Student: The target is trehalose 6-phosphate phosphatase.

Target sequence: MNSQSIISDGREKDTYFVTPNDIINTLPTDKNYCLFLDIDGTLAPFQIHPEHSFIPNTTLEVIKKIIELNIPVIAVTGRDVETASKLLQSIELPIAGLHGLDIYFDSDTYIRPDLSDINFQKLKEDIINSCEKYPDLLIEDKGNSIALHYRKNPELENNAIYIMQQIKYFYPQLKLNRGKFVVELLPKQADKGKAIQTILNHLNLPLIHPIFIGDDLTDESGFTFINQQFGTSIKVGSGETEAQYRLKDINSVSNFLFFFLEKIKKLYVKNSQDQNGEQICLN

Starting minibinder: MAKFRRKAKFLAAYVLMQEGGFATIDDVSDDDMDDLIDEVLSYFDNLDPAKNDEYRAVIREHIENALR

Folding the sequences together gives this model.
């Protein structure tokens, strides 16, 4: 009989993977699709050295073909736009870099939130002063955010978090993110959900059905936004998530993209009557 | 004009998929092409009438590219 537990709120079902075609079969046929893709851990396997990251060529070829059918495809990443573009082998598509702080839409359009009410120089000074007792904490100025690394001395984790929490009280425009051996203060606008919203508003297409695929905690705000839009949200890998569906790994993402491409091709050549063995003839 | 070109690209694909039945550009008669362009234009408000020929040419280009 039907299983109501396969598709739920996502938080209870972190071990229930579906097939790519299970998701494809849920997509409405009367909507404007818009495909949002994370890169690391979604399209590209994680690497020990991030500079060695790559997207498999078969995945890039499928993405290129989807774009050639004039379906909007957007990358949404924590990486900067230039690095993301290189990973995509300069395939032309919009890129929301730095979690949405730098959105490249096309050669004439860049979208960047106004951060002028944040005094990053004073923020950096406050962090430096607070870290004077802790020389093993490494301060990384990323321009529009500052990270405090404690990998050299992991016992300083609570000190690093406390320092940044106390400083955050004086900067209501910032949020605190935790990562592996790092705590970071960054603008609240550094949010993948807000980036997706900004891009959808800019596209301004009617009858849109957004699809978002991601793997990481920073993607959860994107899943929440997509769910609010009645779109399709897809988590890659295990872990608690708000996403509607879960795929196992990057290979399953590549297969999803291939079957998505096949679905789009079928829509182009569909017979207005009943479809029986319908051919798809696309270049 | 950049905004029009971008939105028209995605709308041309949407309209082609909703109509169906066009596997290549050779399947599109002159009357079909006019109907497709009219449908894409129907999604826009406040277009400059003096640029109508330019709008139609852009949409035609997108349809032709999608079906090549």
């Amino acid at each position: 009989m039907n299983s109501q537990s396969i598709i739920s709120d996502g938080r209870e079902k972190d071990t229930y993977f579906v097939t790519p075609n299970d998701i494809i079969n849920t997509l409405p046929t009367d909507k404007n699709y818009c495909l949002f893709l994370d890169i690391d851990g979604t399209l590209a396997p994680f690497q020990i050295h991030p500079e060695h990251s790559f997207i498999p060529n078969t995945t890039l070829e499928v993405i290129k073909k989807i774009i050639e059918l004039n379906i909007p495809v957007i990358a949404v990443t924590g990486r900067d736009v230039e690095t993301a573009s290189k990973l995509l082998q300069s395939i032309e598509l919009p890129i929301a870099g730095l979690h949405g702080l730098d959105i490249y839409f096309d050669s004439d359009t860049y979208i960047r939130p106004d951060l002028s009410d944040i005094n990053f120089q004073k923020l950096k000074e406050d962090i430096i002063n607070s870290c004077e007792k802790y020389p093993d904490l490494l301060i990384e100025d990323k321009g529009n955010s500052i990270a405090l690394h404690y990998r050299k001395n992991p016992e300083l984790e609570n000190n690093a978090i406390y320092i940044m929490q106390q400083i955050k009280y004086f900067y209501p425009q910032l949020k605190l993110n935790r990562g592996k051996f790092v705590v970071e203060l960054l603008p609240k606008q550094a949010d993948k959900g807000k980036a997706i919203q900004t891009i959808l508003n800019h596209l301004n297409l009617p009858l849109i059905h957004p699809i978002f695929i991601g793997d990481d905690l920073t993607d959860e705000s994107g899943f929440t936004f997509i769910n609010q839009q009645f779109g399709t949200s897809i988590k890659v890998g295990s872990g608690e998530t708000e996403a509607q569906y879960r795929l196992k790994d990057i290979n399953s993402v590549s297969n999803f993209l291939f079957f998505f491409l096949e679905k789009i091709k079928k829509l182009y050549v569909k017979n207005s009557q009943d479809q029986n063995g319908e051919q798809i003839c696309l270049n | 004009m950049a905004k029009f070109r971008r939105k028209a690209k995605f709308l041309a694909a949407y309209v082609l998929m909703q109509e169906g039945g066009f596997a290549t550009i050779d399947d599109v008669s002159d009357d079909d092409m006019d109907d497709l362009i009219d449908e894409v234009l129907s999604y826009f408000d406040n277009l400059d009438p003096a640029k109508n020929d330019e709008y139609r040419a852009v949409i035609r280009e997108h349809i032709e590219n999608a079906l090549r």

Tutor: Every structure and binding outcome we discuss is computed by a model rather than measured.

Student: The first step makes K7R+E19R in the binder's first helix. K7 hydrogen-bonds to the backbone of target N204, and E19 has no stable contact. What happens?

Tutor: The pair is predicted to be beneficial and becomes the template, the design that further mutations build on. R7 keeps the hydrogen bond and also rests against N204, while R19 grazes target K270. Added packing or the removal of a negative charge could be responsible.

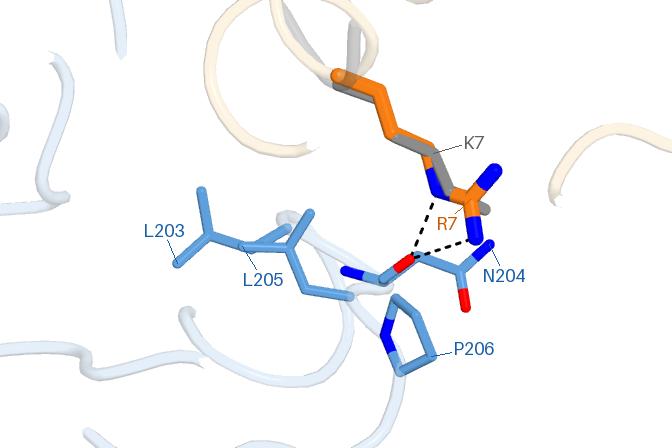
K7R beside target L203, N204, L205 and P206, with the old side chain gray, the new one orange and target residues blue. The close-ups each come from a single predicted structure, whose polar contacts are dashed; the text goes by what most predictions agree on, which may be fewer bonds.

Student: What about Q18L+N65E? Q18 hydrogen-bonds to the backbone of target T29 and lies against D30; N65, in helix 3, has no regular partner.

Tutor: It comes out behind in the prediction, so the template stays. L18 still meets D30 but cannot form the hydrogen bond, a likely cost. E65 brushes target E68 and N70, which may add charge repulsion.

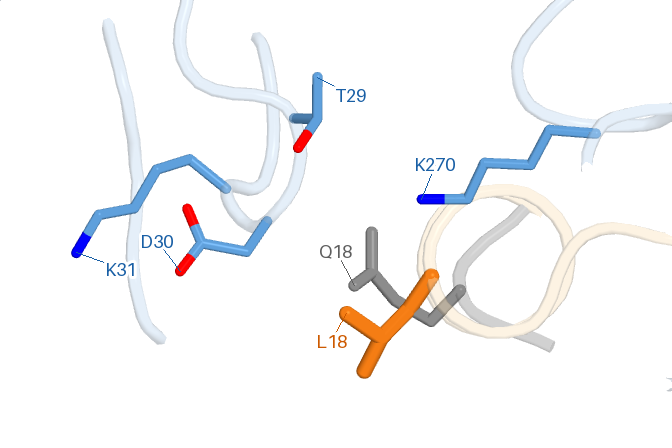
Q18L with target T29, D30 and K31.

Student: And R6D+L16V+M17Y? R6 forms a salt bridge with target D106, L16 touches target Y268, and M17 nestles among target I71, I264, L267 and Y268.

Tutor: This is predicted to weaken binding greatly, leaving no reliable placement for the binder. Aspartate would plausibly repel D106, valine shortens the reach toward Y268, and a rigid tyrosine may not fit where flexible methionine does.

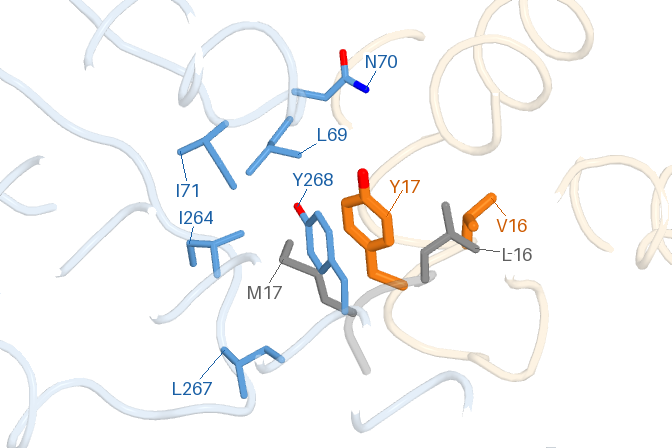
M17Y and L16V near target I71, I264, L267 and Y268.

Student: R7H+G20E+G21Y changes the contact with target N204 and the loop after helix 1. There G20 skims the target, and G21 makes backbone hydrogen bonds with target Y268 and K270. How does it fare?

Tutor: It falls far behind in the prediction, with no trustworthy pose. The loop may need glycine's flexibility to align those bonds, though histidine could also contribute.

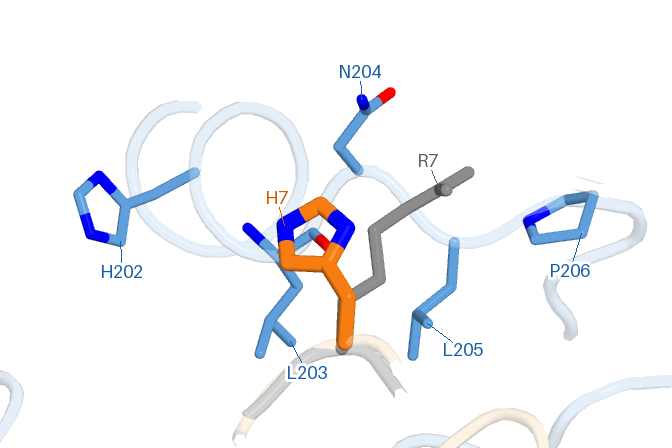
R7H laid onto the template's pose, near target L203, N204 and L205.

Student: Take F10Q+A13D+Y14S+A23M. F10 sits against target N70, I71, P72, L203 and L205. Y14 hydrogen-bonds to the backbone of target D30 and contacts K31 and N32. The two alanines touch target N70 and V269, respectively.

Tutor: The set is predicted to be strongly deleterious, and its contacts are uncertain. Trading two aromatic rings for smaller polar groups probably strips away much of the helix's packing.

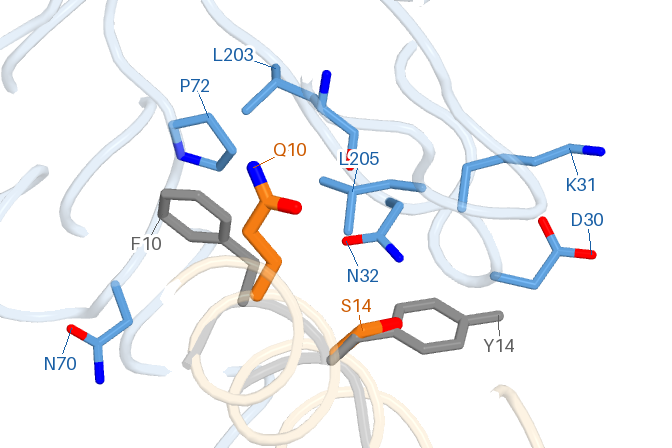
F10Q and Y14S overlaid on the template's pose, with target D30, N32, P72 and L205.

Student: What does K9H+Q18K+G20R+G21W do? K9 leans on target N70, Q18 bonds to target T29, and the glycines lie by target Y268 and K270.

Tutor: It is predicted to destabilize the complex severely, and no dependable arrangement emerges. Bulky residues may again distort the loop, but the blame cannot be divided among four mutations.

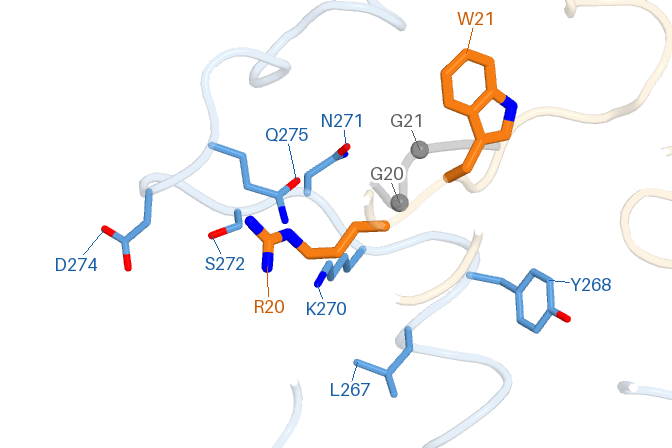
G20R and G21W placed on the template's pose, beside target L267, Y268 and K270.

Student: How about L11R+A13S+F22I? L11 covers target L205 and P206, A13 meets target N70, and F22 shares a backbone hydrogen bond with target Y268.

Tutor: The prediction puts it far behind, without a clear pose. A charged arginine on that nonpolar leucine and proline surface is a reasonable suspect.

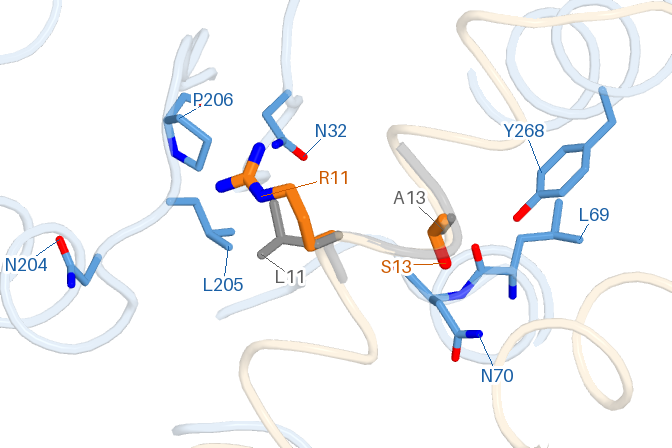
L11R and A13S superimposed on the template's pose, with target N70, L205 and P206.

Student: Next is A2K+Y14F+H62L. A2 has no steady partner, Y14 bonds to target D30 while lying along K31 and N32, and H62 only grazes target N70.

Tutor: This is predicted to strengthen binding, and it becomes the template. K2 gains a salt bridge with target D108. F14 gives up the hydrogen bond but contacts target D30, K31, N32 and L207, suggesting that the ring matters more than the hydroxyl. L62 makes no lasting contact, and binder F10 loses target I71. Either the salt bridge or the ring's packing could explain the gain.

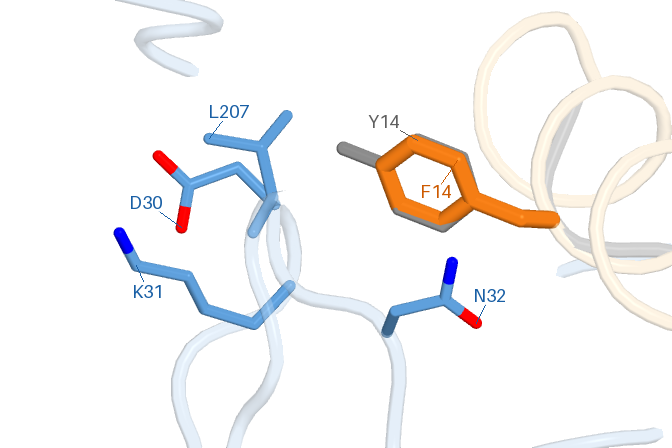
Y14F against target D30, K31, N32 and L207.

Student: Then K2A+F10Y+F14K+R19E? K2 pairs with target D108, F10 and F14 reach target P72 and L207 among others, and R19 brushes target K270.

Tutor: It is predicted to be highly deleterious, with the binder's position unresolved. Alanine cannot keep the salt bridge, and both phenylalanine sites become more polar, which probably suits their hydrophobic neighbours poorly.

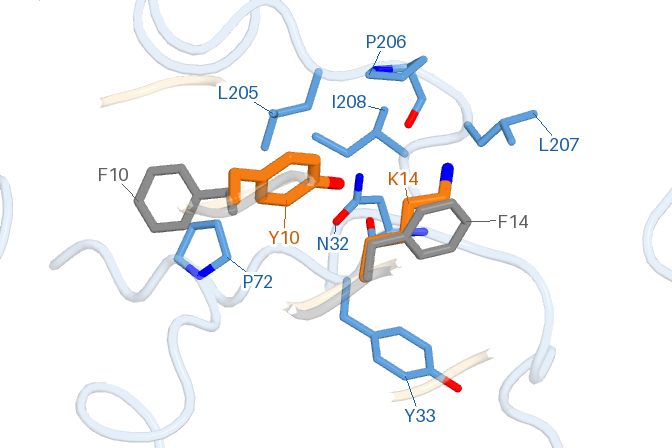
F10Y and F14K laid onto the template's pose, near target N32, P72, L205 and L207.

Student: What of L16Y+A23L? L16 rests on target Y268, and A23, in the loop, on target V269.

Tutor: The pair comes out far behind in the prediction. Y16 still meets Y268, but L23 only skims target S272. Two backbone hydrogen bonds vanish, from binder G21 to target K270 and from binder F22 to Y268. The larger side chains may push the loop out of alignment.

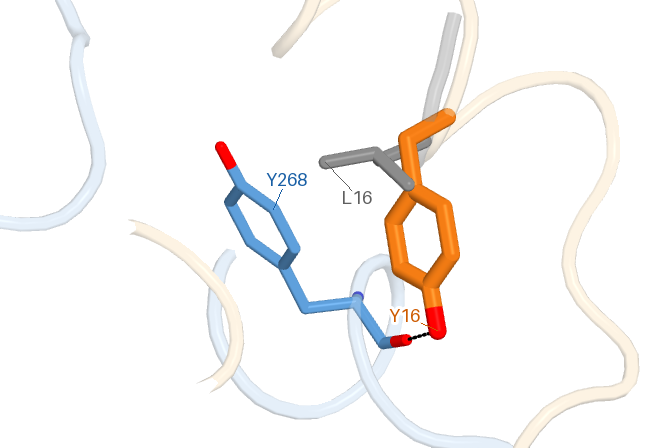
L16Y beside target Y268.

Student: F10Q+L16Y+G21L changes the ring against target P72, L203 and L205, plus two residues contacting target Y268. What is the result?

Tutor: Binding is predicted to weaken sharply, and no pose is convincing. Each position has already changed in a losing combination, so lost hydrophobic packing and a disturbed loop both remain plausible.

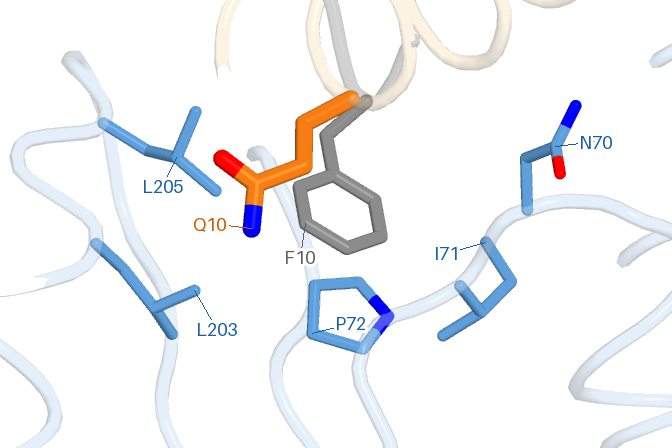
F10Q overlaid on the template's pose, among target N70, P72, L203 and L205.

Student: And R6H+G21L+L67V? R6 engages target F105, D106 and H202, G21 bonds to target Y268 and K270, and binder L67 reaches Y268 from helix 3.

Tutor: This is predicted to destabilize the complex greatly. H6 and V67 hold no steady contacts, L21 keeps only the bond to Y268, and binder F10 loses target L203. Histidine and valine seem too short to do their predecessors' jobs, and histidine is usually uncharged.

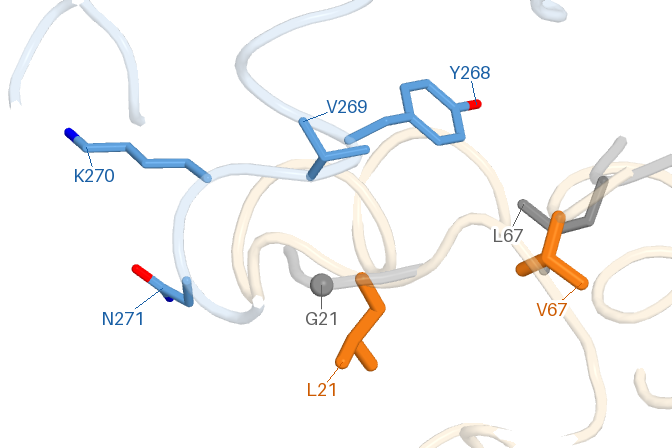
G21L and L67V with target Y268, V269 and K270.

Student: Consider L11Y+L16F+A23S. L11 contacts target L205 and P206, L16 target Y268, and A23 target V269.

Tutor: It lands far behind in the prediction, with no reliable contacts to inspect. Aromatic rings may be the wrong shape for these leucine sites, although serine's effect is not separated from theirs.

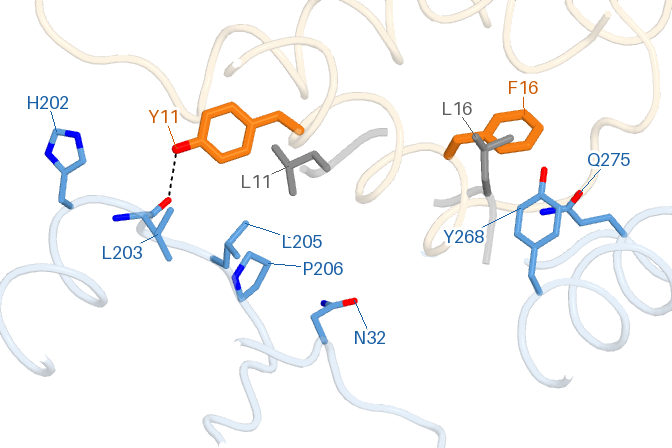
L11Y and L16F placed on the template's pose, near target L205, P206 and Y268.

Student: What about K9H+Q18P, where K9 touches target N70 and Q18 engages target T29 and D30?

Tutor: The pair is predicted to be very deleterious, leaving the pose uncertain. Proline lacks both glutamine's side-chain amide and a backbone NH, so it probably costs the T29 bond and disrupts the end of helix 1.

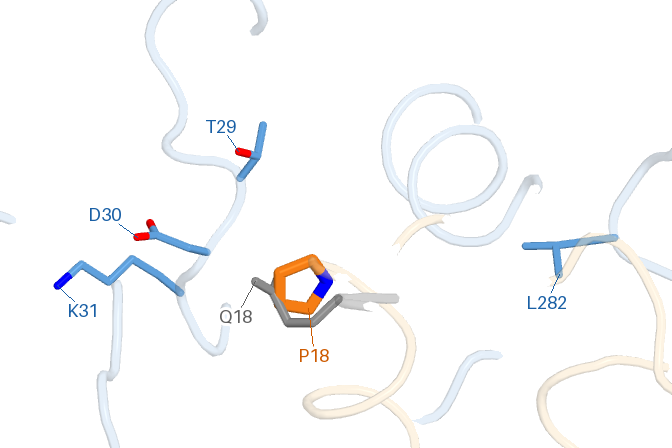
Q18P beside target T29, D30 and K31.

Student: How does A13M+R19Y+L67I do? A13 sits against target N70, R19 grazes target K270, and L67 meets target Y268.

Tutor: It is predicted to weaken binding substantially. M13 reaches target L69, N70 and Y268, binder I67 retains Y268, and Y19 brushes target N271. Elsewhere, binder F10 regains target I71, M17 trades I71 for target Y33, and G21 loses its bond to K270. Despite the added contacts, bulk at position 13 may wedge the helix out of place.

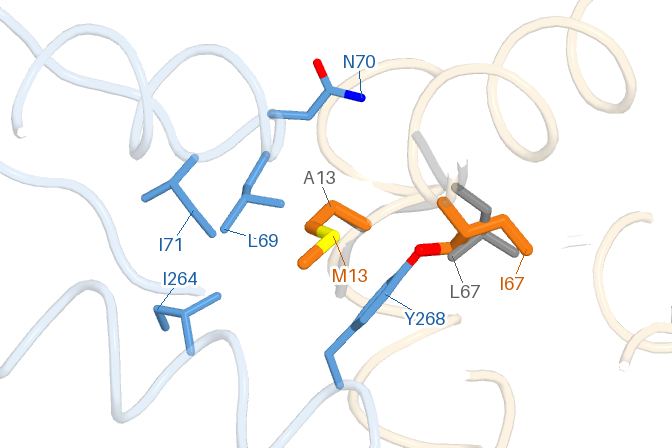
A13M and L67I with target L69, N70, I71 and Y268.

Student: Now F10W+L11I+A13G+V58I. F10 lies against target N70, P72, L203 and L205, L11 against target L205 and P206, and A13 against N70. V58, in helix 3, has no stable target contact.

Tutor: The combination is predicted to stabilize the complex and becomes the template. W10 leaves N70 but adds target I71 and P94. I11 keeps leucine's partners, G13 only skims the surface, and I58 stays off the interface. Binder K9 gains a hydrogen bond to the backbone of target I67, F14 adds target P206, and M17 adds target Y33. Tryptophan may fill the hydrophobic patch better while glycine lets the helix settle closer, but neither mutation is tested alone.

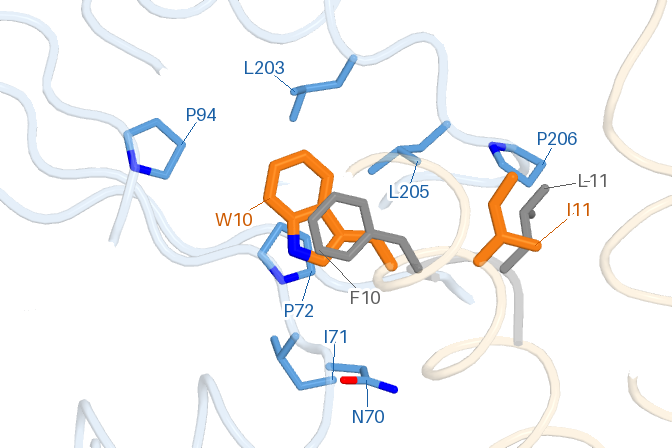
F10W and L11I among target I71, P72, P94, L203, L205 and P206.

Student: And W10Y+G13P+F14Y+I25V? W10 occupies that patch, G13 grazes target L69, N70 and Y268, and F14 contacts target K31, N32, P206 and L207. Loop residue I25 has no regular partner.

Tutor: This comes out far behind in the prediction. Y10 reaches only target N70, P72 and L205. P13 presses on N70, Y14 regains the bond to target D30, and V25 stays uninvolved. Binder K9 loses target I67 and N70, and L16 loses Y268. A smaller ring and a proline within the helix are likely causes.

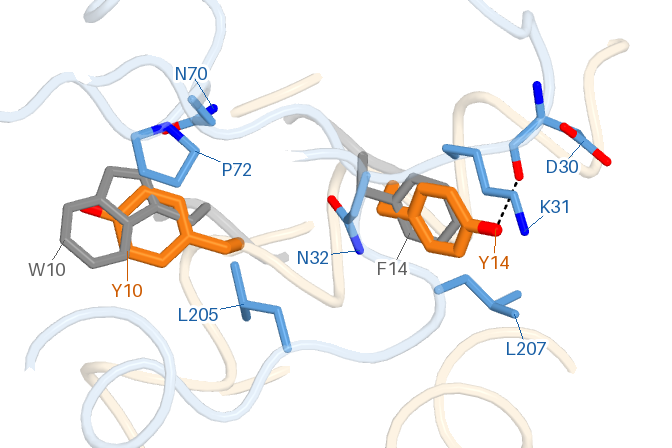
W10Y and F14Y with target D30, N32, N70, P72, L205 and L207.

Student: Which design is best overall?

Tutor: The template carrying A2K+K7R+F10W+L11I+A13G+Y14F+E19R+V58I+H62L. It comes out far ahead of the start in the prediction, and its interface is modelled with confidence.

Final sequence: MKKFRRRAKWIAGFVLMQRGGFATIDDVSDDDMDDLIDEVLSYFDNLDPAKNDEYRAIIRELIENALR

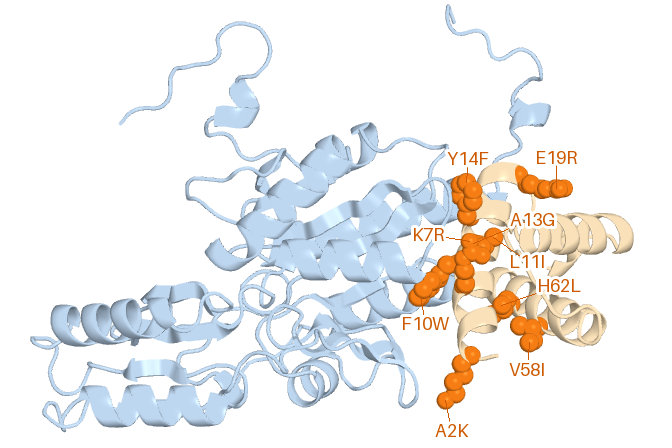
The whole final complex, with the target pale blue, the binder pale orange and side chains that differ from the start as orange spheres.

Student: So what does this target want from a binder?

Tutor: The predictions favor a hydrophobic face on helix 1. That means tryptophan at 10 for the patch around target P72 and L203, a branched aliphatic residue at 11 for target L205 and P206, phenylalanine at 14 beside target N32 and L207, and methionine at 17 near target I264 and L267. Leucines at binder positions 16 and 67 meet target Y268, and position 13 stays tiny.

Around that core, they favor positive charges at 2 and 6 for target D108 and D106, with binder R7, K9 and Q18 hydrogen-bonding to the target's backbone. The loop keeps its glycines, with G21 and F22 pairing backbone to backbone around Y268.

They disfavor polar replacements at 10 and 11, losing the ring at 14, bulk at 13 or in the loop, aromatics at 16, and proline in helix 1. Because every step combines mutations, each preference remains an inference.